Side-chain replacements in a nanobody designed against a VRR-NUC domain-containing protein

The target was a VRR-NUC domain-containing protein from Bacillota, possibly just one domain of it.

Target sequence: MREKDIQNEIRLALNPYAVVFRINVGTFMSETGQFVSTGVPRGFSDLFGVRKSDGKAFFIEVKNEKGRTSKYQDNFLEQMRKNNAIVGVARSGEEAVRIIKEGI

Starting nanobody, numbered sequentially along the chain: QVQLQESGGGLVQPGGSLRLSCAASGSKYIILMMGWYRQPPGKQREWVATISIDGDTDYADSVKGRFAISRDNAKNTVYLQMNDLKPEDTAVYYCNALNFAGVSWGQGTQVTVSS

Structure prediction before any mutation:
């Protein structure tokens, strides 16, 4: 299953529980380290938003079965976890829902 | 970290309109999204509407078609236009904002819809 198909599955599955967005701004994800035109850090997750029940932030990196997170993606998720966000790597809609529902 | 100041609440008759504003200041990072939650008397806080940095919006089913969220990027301000207000819309309305340091909340503004 291709990663974009998994992203779409996850967005659909999360809809009852979360407001889900992707970043789509200018030339972010620049090769110049963590700085991009919008200030988005390197390793920024594929999906972000808030849980509808309480407004808690989430960041989810989407991977297919073979995909692995980079050190930049891992560092970003760890920093967001330290800032009291729900974080995770999801390979399916079911996994993403579990991350959101079990996040504290 | 981010300071949020709501305004525009008040007392209004059913069928009336109000416009809430929330100005954000002090953010060290870009603000990825802003939104509104509300807490009705004796109930838990519930999601109302959210707008992303790209201008994408989403609304709770109970307010679709009546409420409109918008954002002024130059002022870092989010607005909630509330039309056709009903008694069940009575609540304290809270603004929130998400940046890379987390979610910040305003202190809330009271909206009362009463005949």
């Amino acid at each position: 299953m291709r990663e974009k198909d998994i992203q779409n599955e996850i967005r659909l599955a999360l809809n009852p529980y979360a407001v889900v967005f992707r970043i789509n701004v200018g030339t972010f994800m620049s090769e110049t380290g963590q700085f991009v035109s919008t200030g988005v850090p390197r390793g920024f997750s594929d999906l972000f938003g808030v849980r509808k029940s309480d407004g808690k932030a989430f960041f989810i990196e989407v991977k297919n079965e073979k995909g692995r997170t980079s050190k930049y993606q891992d560092n970003f998720l760890e920093q967001m976890r330290k800032n009291n966000a729900i974080v995770g790597v999801a390979r399916s809609g079911e996994e993403a829902v579990r991350i959101i529902k079990e996040g504290i | 970290q981010v300071q949020l100041q709501e305004s525009g609440g008040g007392l209004v008759q059913p069928g009336g309109s109000l416009r809430l504003s929330c100005a954000a200041s002090g953010s060290k990072y870009i603000i990825l999204m802003m939104g509104w939650y509300r807490q009705p008397p004796g109930k838990q806080r519930e999601w109302v509407a959210t707008i992303s940095i790209d201008g994408d919006t989403d609304y709770a089913d109970s307010v679709k078609g009546r409420f409109a969220i918008s954002r002024d990027n130059a002022k870092n301000t989010v607005y909630l236009q509330m039309n056709d207000l009903k008694p069940e819309d009575t609540a304290v309305y809270y603004c929130n904002a998400l940046n890379f340091a987390g979610v910040s909340w305003g202190q809330g503004t009271q909206v009362t819809v009463s005949s």

Nothing here was measured: the structures and the effects on binding were all computational predictions.

1. Ile30Leu and Met33Ile in CDR1, with Leu98Ser in CDR3, seemed to hurt predicted binding badly. The binder's Met33 had lain against target Phe21, Gly49 and Val50, and its Leu98 against Ala57, all in strands. The candidate could not be placed reliably, so no single replacement could be blamed, though polar serine plausibly suited that greasy surface poorly. The starting sequence remained the working design.

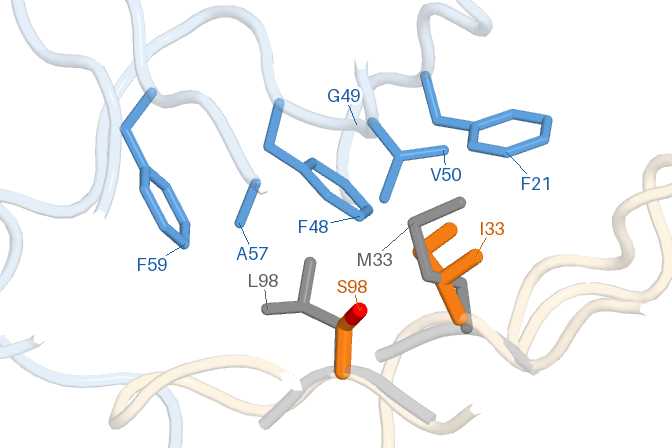
Met33Ile and Leu98Ser overlaid on the earlier pose near target Phe21, Phe48 and Ala57, with old side chains gray, new ones orange and target residues blue. Only one of the repeated predictions is pictured each time, with dashes for its possible hydrogen bonds; some don't hold up in repeat predictions, and the text doesn't count them.

2. Introduced alone, Met33Ala was a predicted improvement and became the working design. Alanine only grazed target Phe21, while the binder's Leu98 moved from Ala57 to Gly49. Since contact was lost overall, the gain had no clear explanation; perhaps methionine had fitted awkwardly.

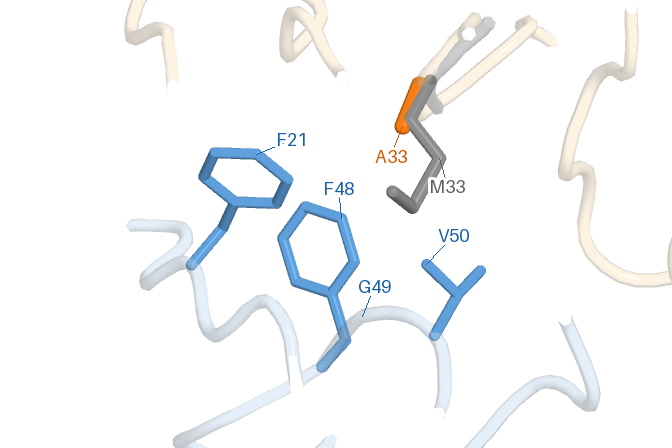
Met33Ala beside target Phe21, Phe48, Gly49 and Val50.

3. Asp58Gly in CDR2 and Gly102Arg in CDR3 sharply lowered predicted affinity. Neither position had made more than glancing contact, and arginine found no steady partner. However, the pose shifted, parting binder Leu32 from target Phe59 and breaking the backbone hydrogen bond from binder Phe100 to Asn83. Moving glycines may have altered the backbone's preferred shape.

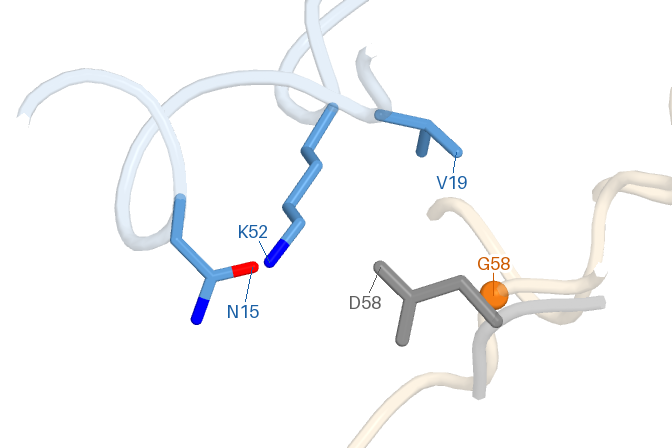
Asp58Gly near target Asn15, Val19 and Lys52.

4. Ser52Ile, in CDR2, appeared to hurt binding in the prediction and was dropped. Isoleucine met target Phe21 just as serine had, while binder Leu98 lost Gly49. In this setting, the extra hydrophobic bulk bought no new partner.

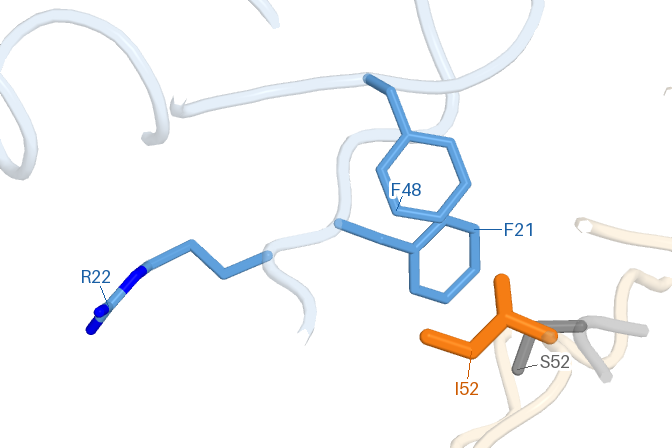
Ser52Ile with target Phe21, Arg22 and Phe48.

5. Put into CDR2, Thr50Phe was roughly neutral for predicted binding. The ring kept threonine's contacts with target Val19 and Phe21 and added Val50, and the binder's framework Tyr37 gained a hydrogen bond to the Lys52 backbone. The added contacts brought no evident benefit, and threonine stayed.

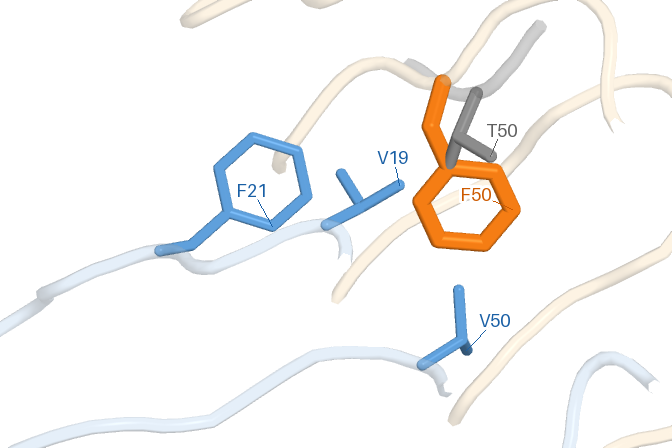
Thr50Phe against target Val19, Phe21 and Val50.

6. Ser52Ile, now with Phe100Leu and Ala101Gly in CDR3, left predicted affinity about unchanged, and none was kept. Ile52 reached target Phe48 as well as Phe21. Leu100 gave up Val40 and Phe44 but retained Pro41, the helix residues Phe76 and Met80, and the backbone bond to Asn83. The CDR3 pair apparently offset the cost of Ser52Ile alone.

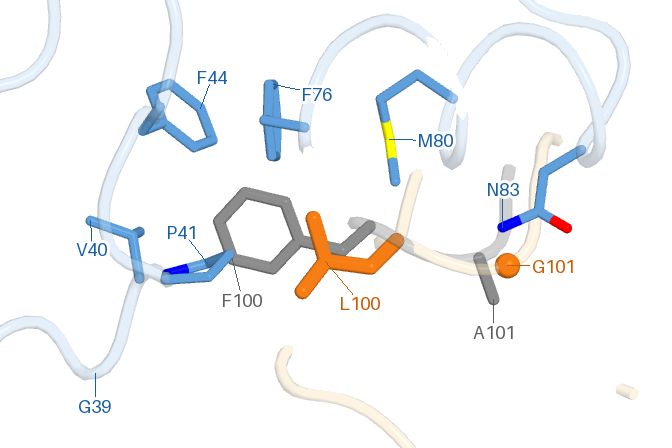
Phe100Leu and Ala101Gly near target Pro41, Phe44, Phe76, Met80 and Asn83.

7. Leu32Ala in CDR1, Ile51Arg in CDR2 and Leu98Tyr looked very harmful to predicted binding. No dependable pose emerged. Binder Leu32 had nestled among target Phe44, Phe48 and Phe59, which alanine would struggle to reach. A new charge at 51, or a large ring where Leu98 had met Phe48 and Gly49, could also have been responsible.

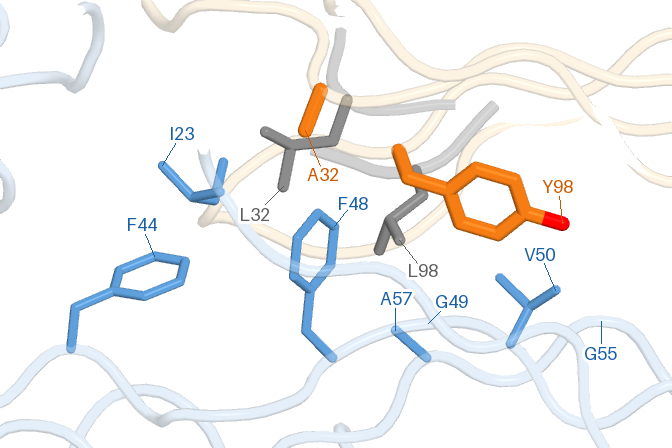
Leu32Ala and Leu98Tyr with target Phe44, Phe48, Gly49 and Ala57.

8. Introduced together, Thr50Met, Ser52Phe and Ala101Val were a large predicted setback. Met50 traded target Phe21 for Val50, Phe52 added no partner, and Val101 stayed at the fringe near Asn83. Binder Asp56 also lost Phe21, and Leu32 lost Phe59. Two enlarged neighbors may have crowded CDR2 against the target's strands.

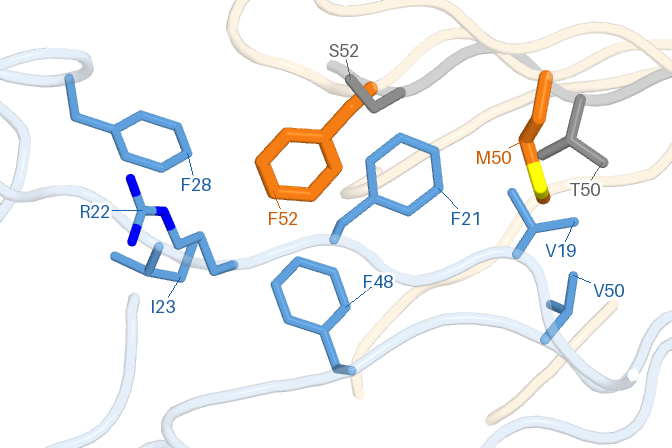
Thr50Met and Ser52Phe around target Val19, Phe21 and Val50.

9. Leu32Asp with Ala101Tyr cut predicted affinity steeply. The candidate had no trustworthy pose. Burying a carboxylate among the target's three phenylalanines would be costly, making Asp32 the likelier cause, although Tyr101 was not tested separately.

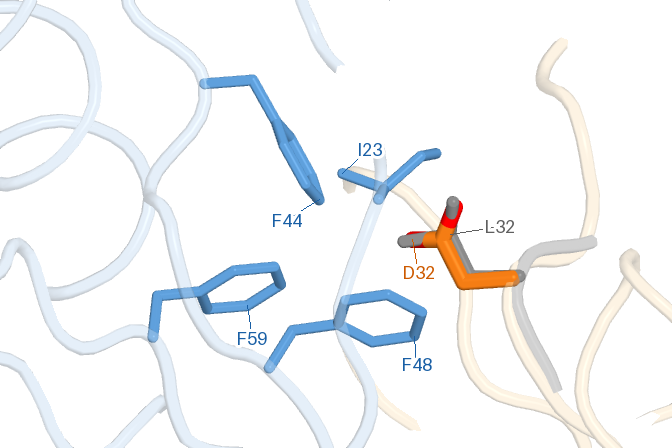
Leu32Asp overlaid on the earlier pose near target Phe44, Phe48 and Phe59.

10. Ile30Val, Leu32Arg and Ile51Val seemed to damage predicted binding severely. Again the placement was uncertain. The two valines were mild changes at positions with little or no target contact, so suspicion fell on arginine, whose charge probably suited the aromatic cluster no better than aspartate's.

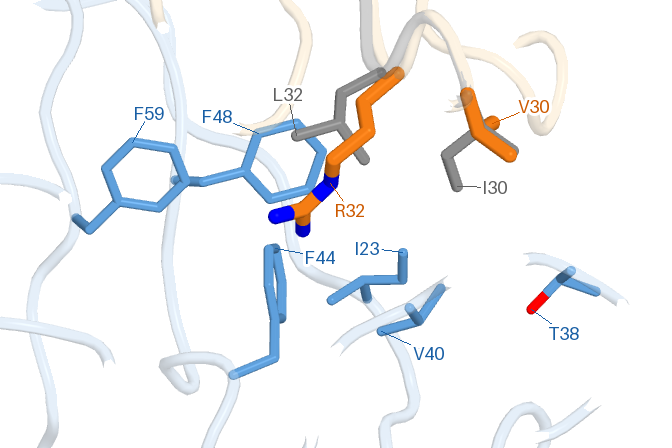
Leu32Arg and Ile30Val overlaid on the earlier pose near target Thr38, Phe44, Phe48 and Phe59.

11. Brought in together, Ala33Leu and the CDR2 replacement Asp54Gln improved predicted binding and gave the new working design. Leu33 covered target Phe21, Phe48 and Gly49, while binder Leu98 shifted back to Ala57. Where aspartate had merely brushed Arg22, the longer, neutral glutamine lay along the loop at Ile23 and Asn24 and hydrogen-bonded to the Asn24 backbone. Either or both could have supplied the gain.

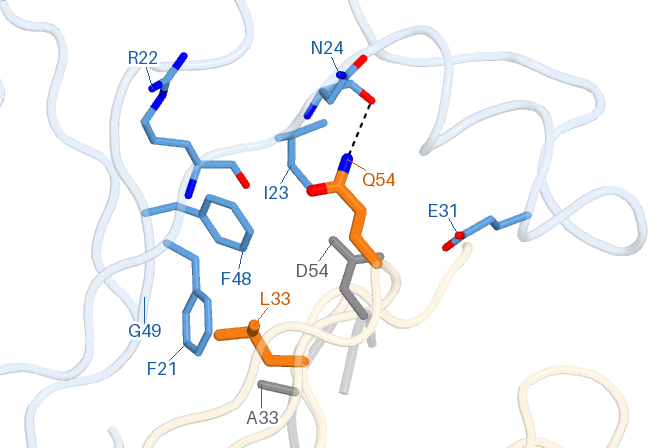
Asp54Gln and Ala33Leu with target Phe21, Ile23, Asn24, Phe48 and Gly49.

12. Ile30Lys, Thr50Tyr and Asp58Tyr greatly reduced predicted affinity. Binder Ile30 had by now settled against target Phe28 and Val36, whereas lysine only skimmed Thr38. Tyr50 exchanged Phe21 for Val50, and Tyr58 picked up Phe21. Meanwhile binder Leu32 lost Phe44 and Phe59, which may have outweighed anything the rings added.

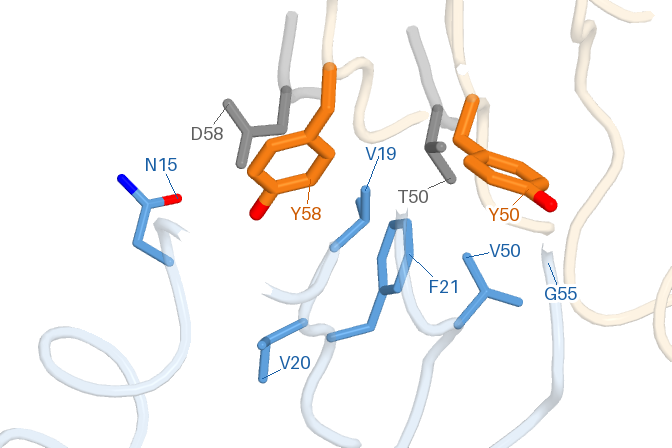
Thr50Tyr and Asp58Tyr near target Val19, Phe21 and Val50.

13. Ser27Phe in CDR1, Leu33Val and Gln54Phe appeared to hurt modelled binding considerably. Binder position 27 stayed clear of the target, and the shorter Val33 lost Gly49. Phe54 touched Ile23, Asn24, Phe28 and Phe48 but lacked the hydrogen bond, so broader hydrophobic contact may have been a poor trade for glutamine's amide.

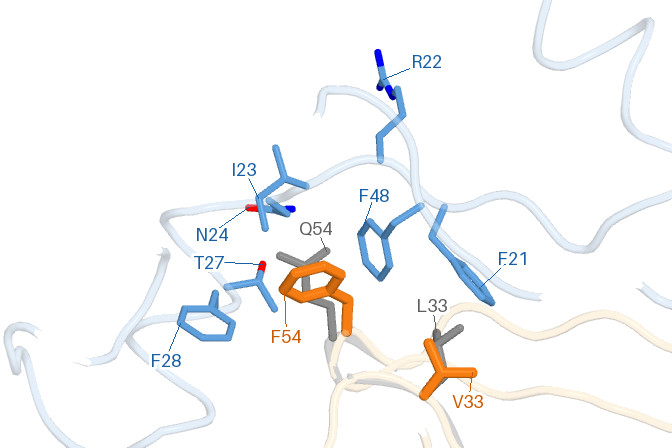
Gln54Phe and Leu33Val with target Phe21, Ile23, Asn24, Phe28 and Phe48.

14. Added to the working design, Ser52Ile, Thr57Ala in CDR2 and Phe100Leu were a predicted improvement, and all were carried forward. Ile52 spanned target Phe21 and Phe48, Ala57 in the binder remained peripheral, and Leu100 shed Phe44 while holding Pro41, Phe76, Met80 and the Asn83 bond. Binder Leu33 gained Val50 and Leu98 gained Phe48, though Leu32 lost Phe48 and Phe59. Given the earlier results with Ile52, the benefit probably depended on the surrounding replacements.

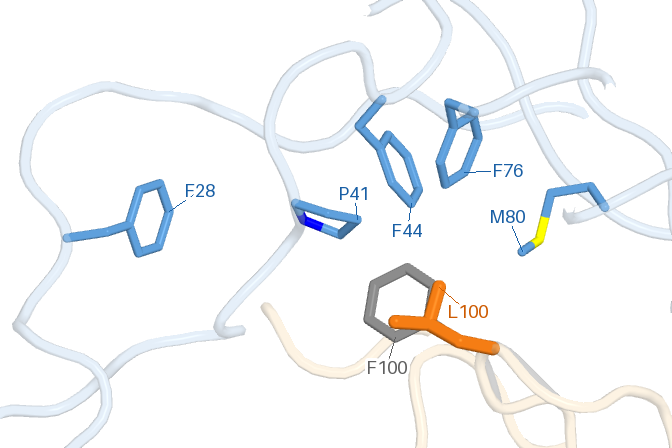
Phe100Leu near target Pro41, Phe44, Phe76 and Met80.

15. Leu33Ser, Gln54Asp and Ala57Ile markedly lowered predicted affinity. Serine abandoned target Phe21, Phe48, Gly49 and Val50. Aspartate lost the Asn24 hydrogen bond and kept only faint contact with that loop, while Ile57 stayed marginal. Weakening two anchors at once was the likely cause.

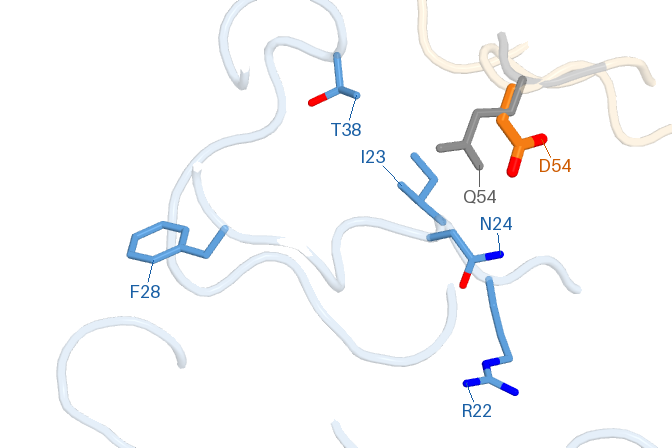
Gln54Asp beside target Arg22, Ile23, Asn24, Phe28 and Thr38.

16. Ile52Val, Leu98Phe and Ala101Leu seemed to hurt predicted binding substantially. Val52 kept both of isoleucine's partners, Phe98 swapped target Phe48 for Phe59, and Leu101 hardly engaged Asn83. Binder Leu33 and Thr50 lost Val50 and Val19 respectively, but Leu32 regained Phe48 and Phe59. These mixed changes did not account for so large a drop.

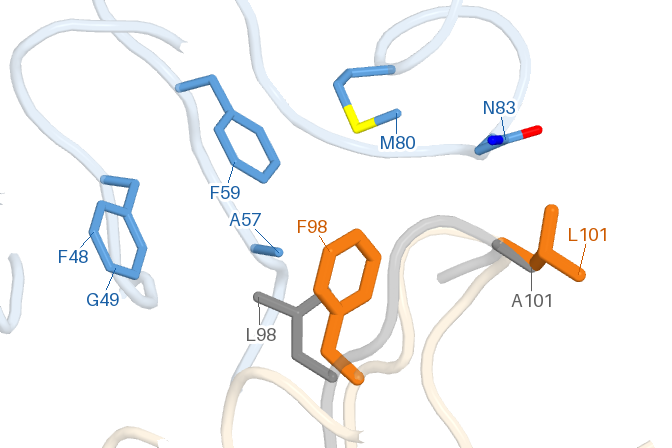
Leu98Phe and Ala101Leu near target Phe48, Ala57, Phe59 and Asn83.

The best design was candidate 14, carrying Met33Leu, Ser52Ile, Asp54Gln, Thr57Ala and Phe100Leu relative to the start. It was predicted to bind far better than the starting nanobody, with a confidently modelled interface.

Final sequence: QVQLQESGGGLVQPGGSLRLSCAASGSKYIILLMGWYRQPPGKQREWVATIIIQGDADYADSVKGRFAISRDNAKNTVYLQMNDLKPEDTAVYYCNALNLAGVSWGQGTQVTVSS

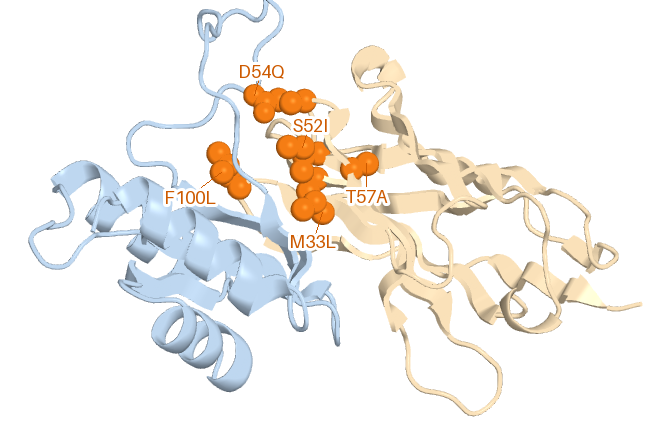
The whole final complex, with the target pale blue, the binder pale orange and side chains that differ from the start as orange spheres.

For this target, the predictions favored medium-sized aliphatic side chains against an aromatic-rich surface. Binder Leu33, Ile52 and Leu98 surrounded target Phe48, with the first two also covering Phe21, though Ile52 was favored only in combination. Leu32 met Phe44, and Leu100 reached Pro41, Phe76 and Met80 while bonding to Asn83 through its backbone. At the Asn24 loop, the preferred design offered a neutral hydrogen-bonding side chain, Gln54.

The binder's Thr50 sufficed against Val19 and Phe21. Its framework contributed too, with Tyr37 bonding to the Arg51 and Gly55 backbones, Trp47 against Val19 and Lys52, and Trp105 against Gly55, but these residues were never varied.

The predictions argued against shrinking or charging binder position 32, serine at 33 or 98, rings at 52, 54 or 98, and extra bulk at 101. All those warnings came from combined replacements, so the individual blame remained uncertain.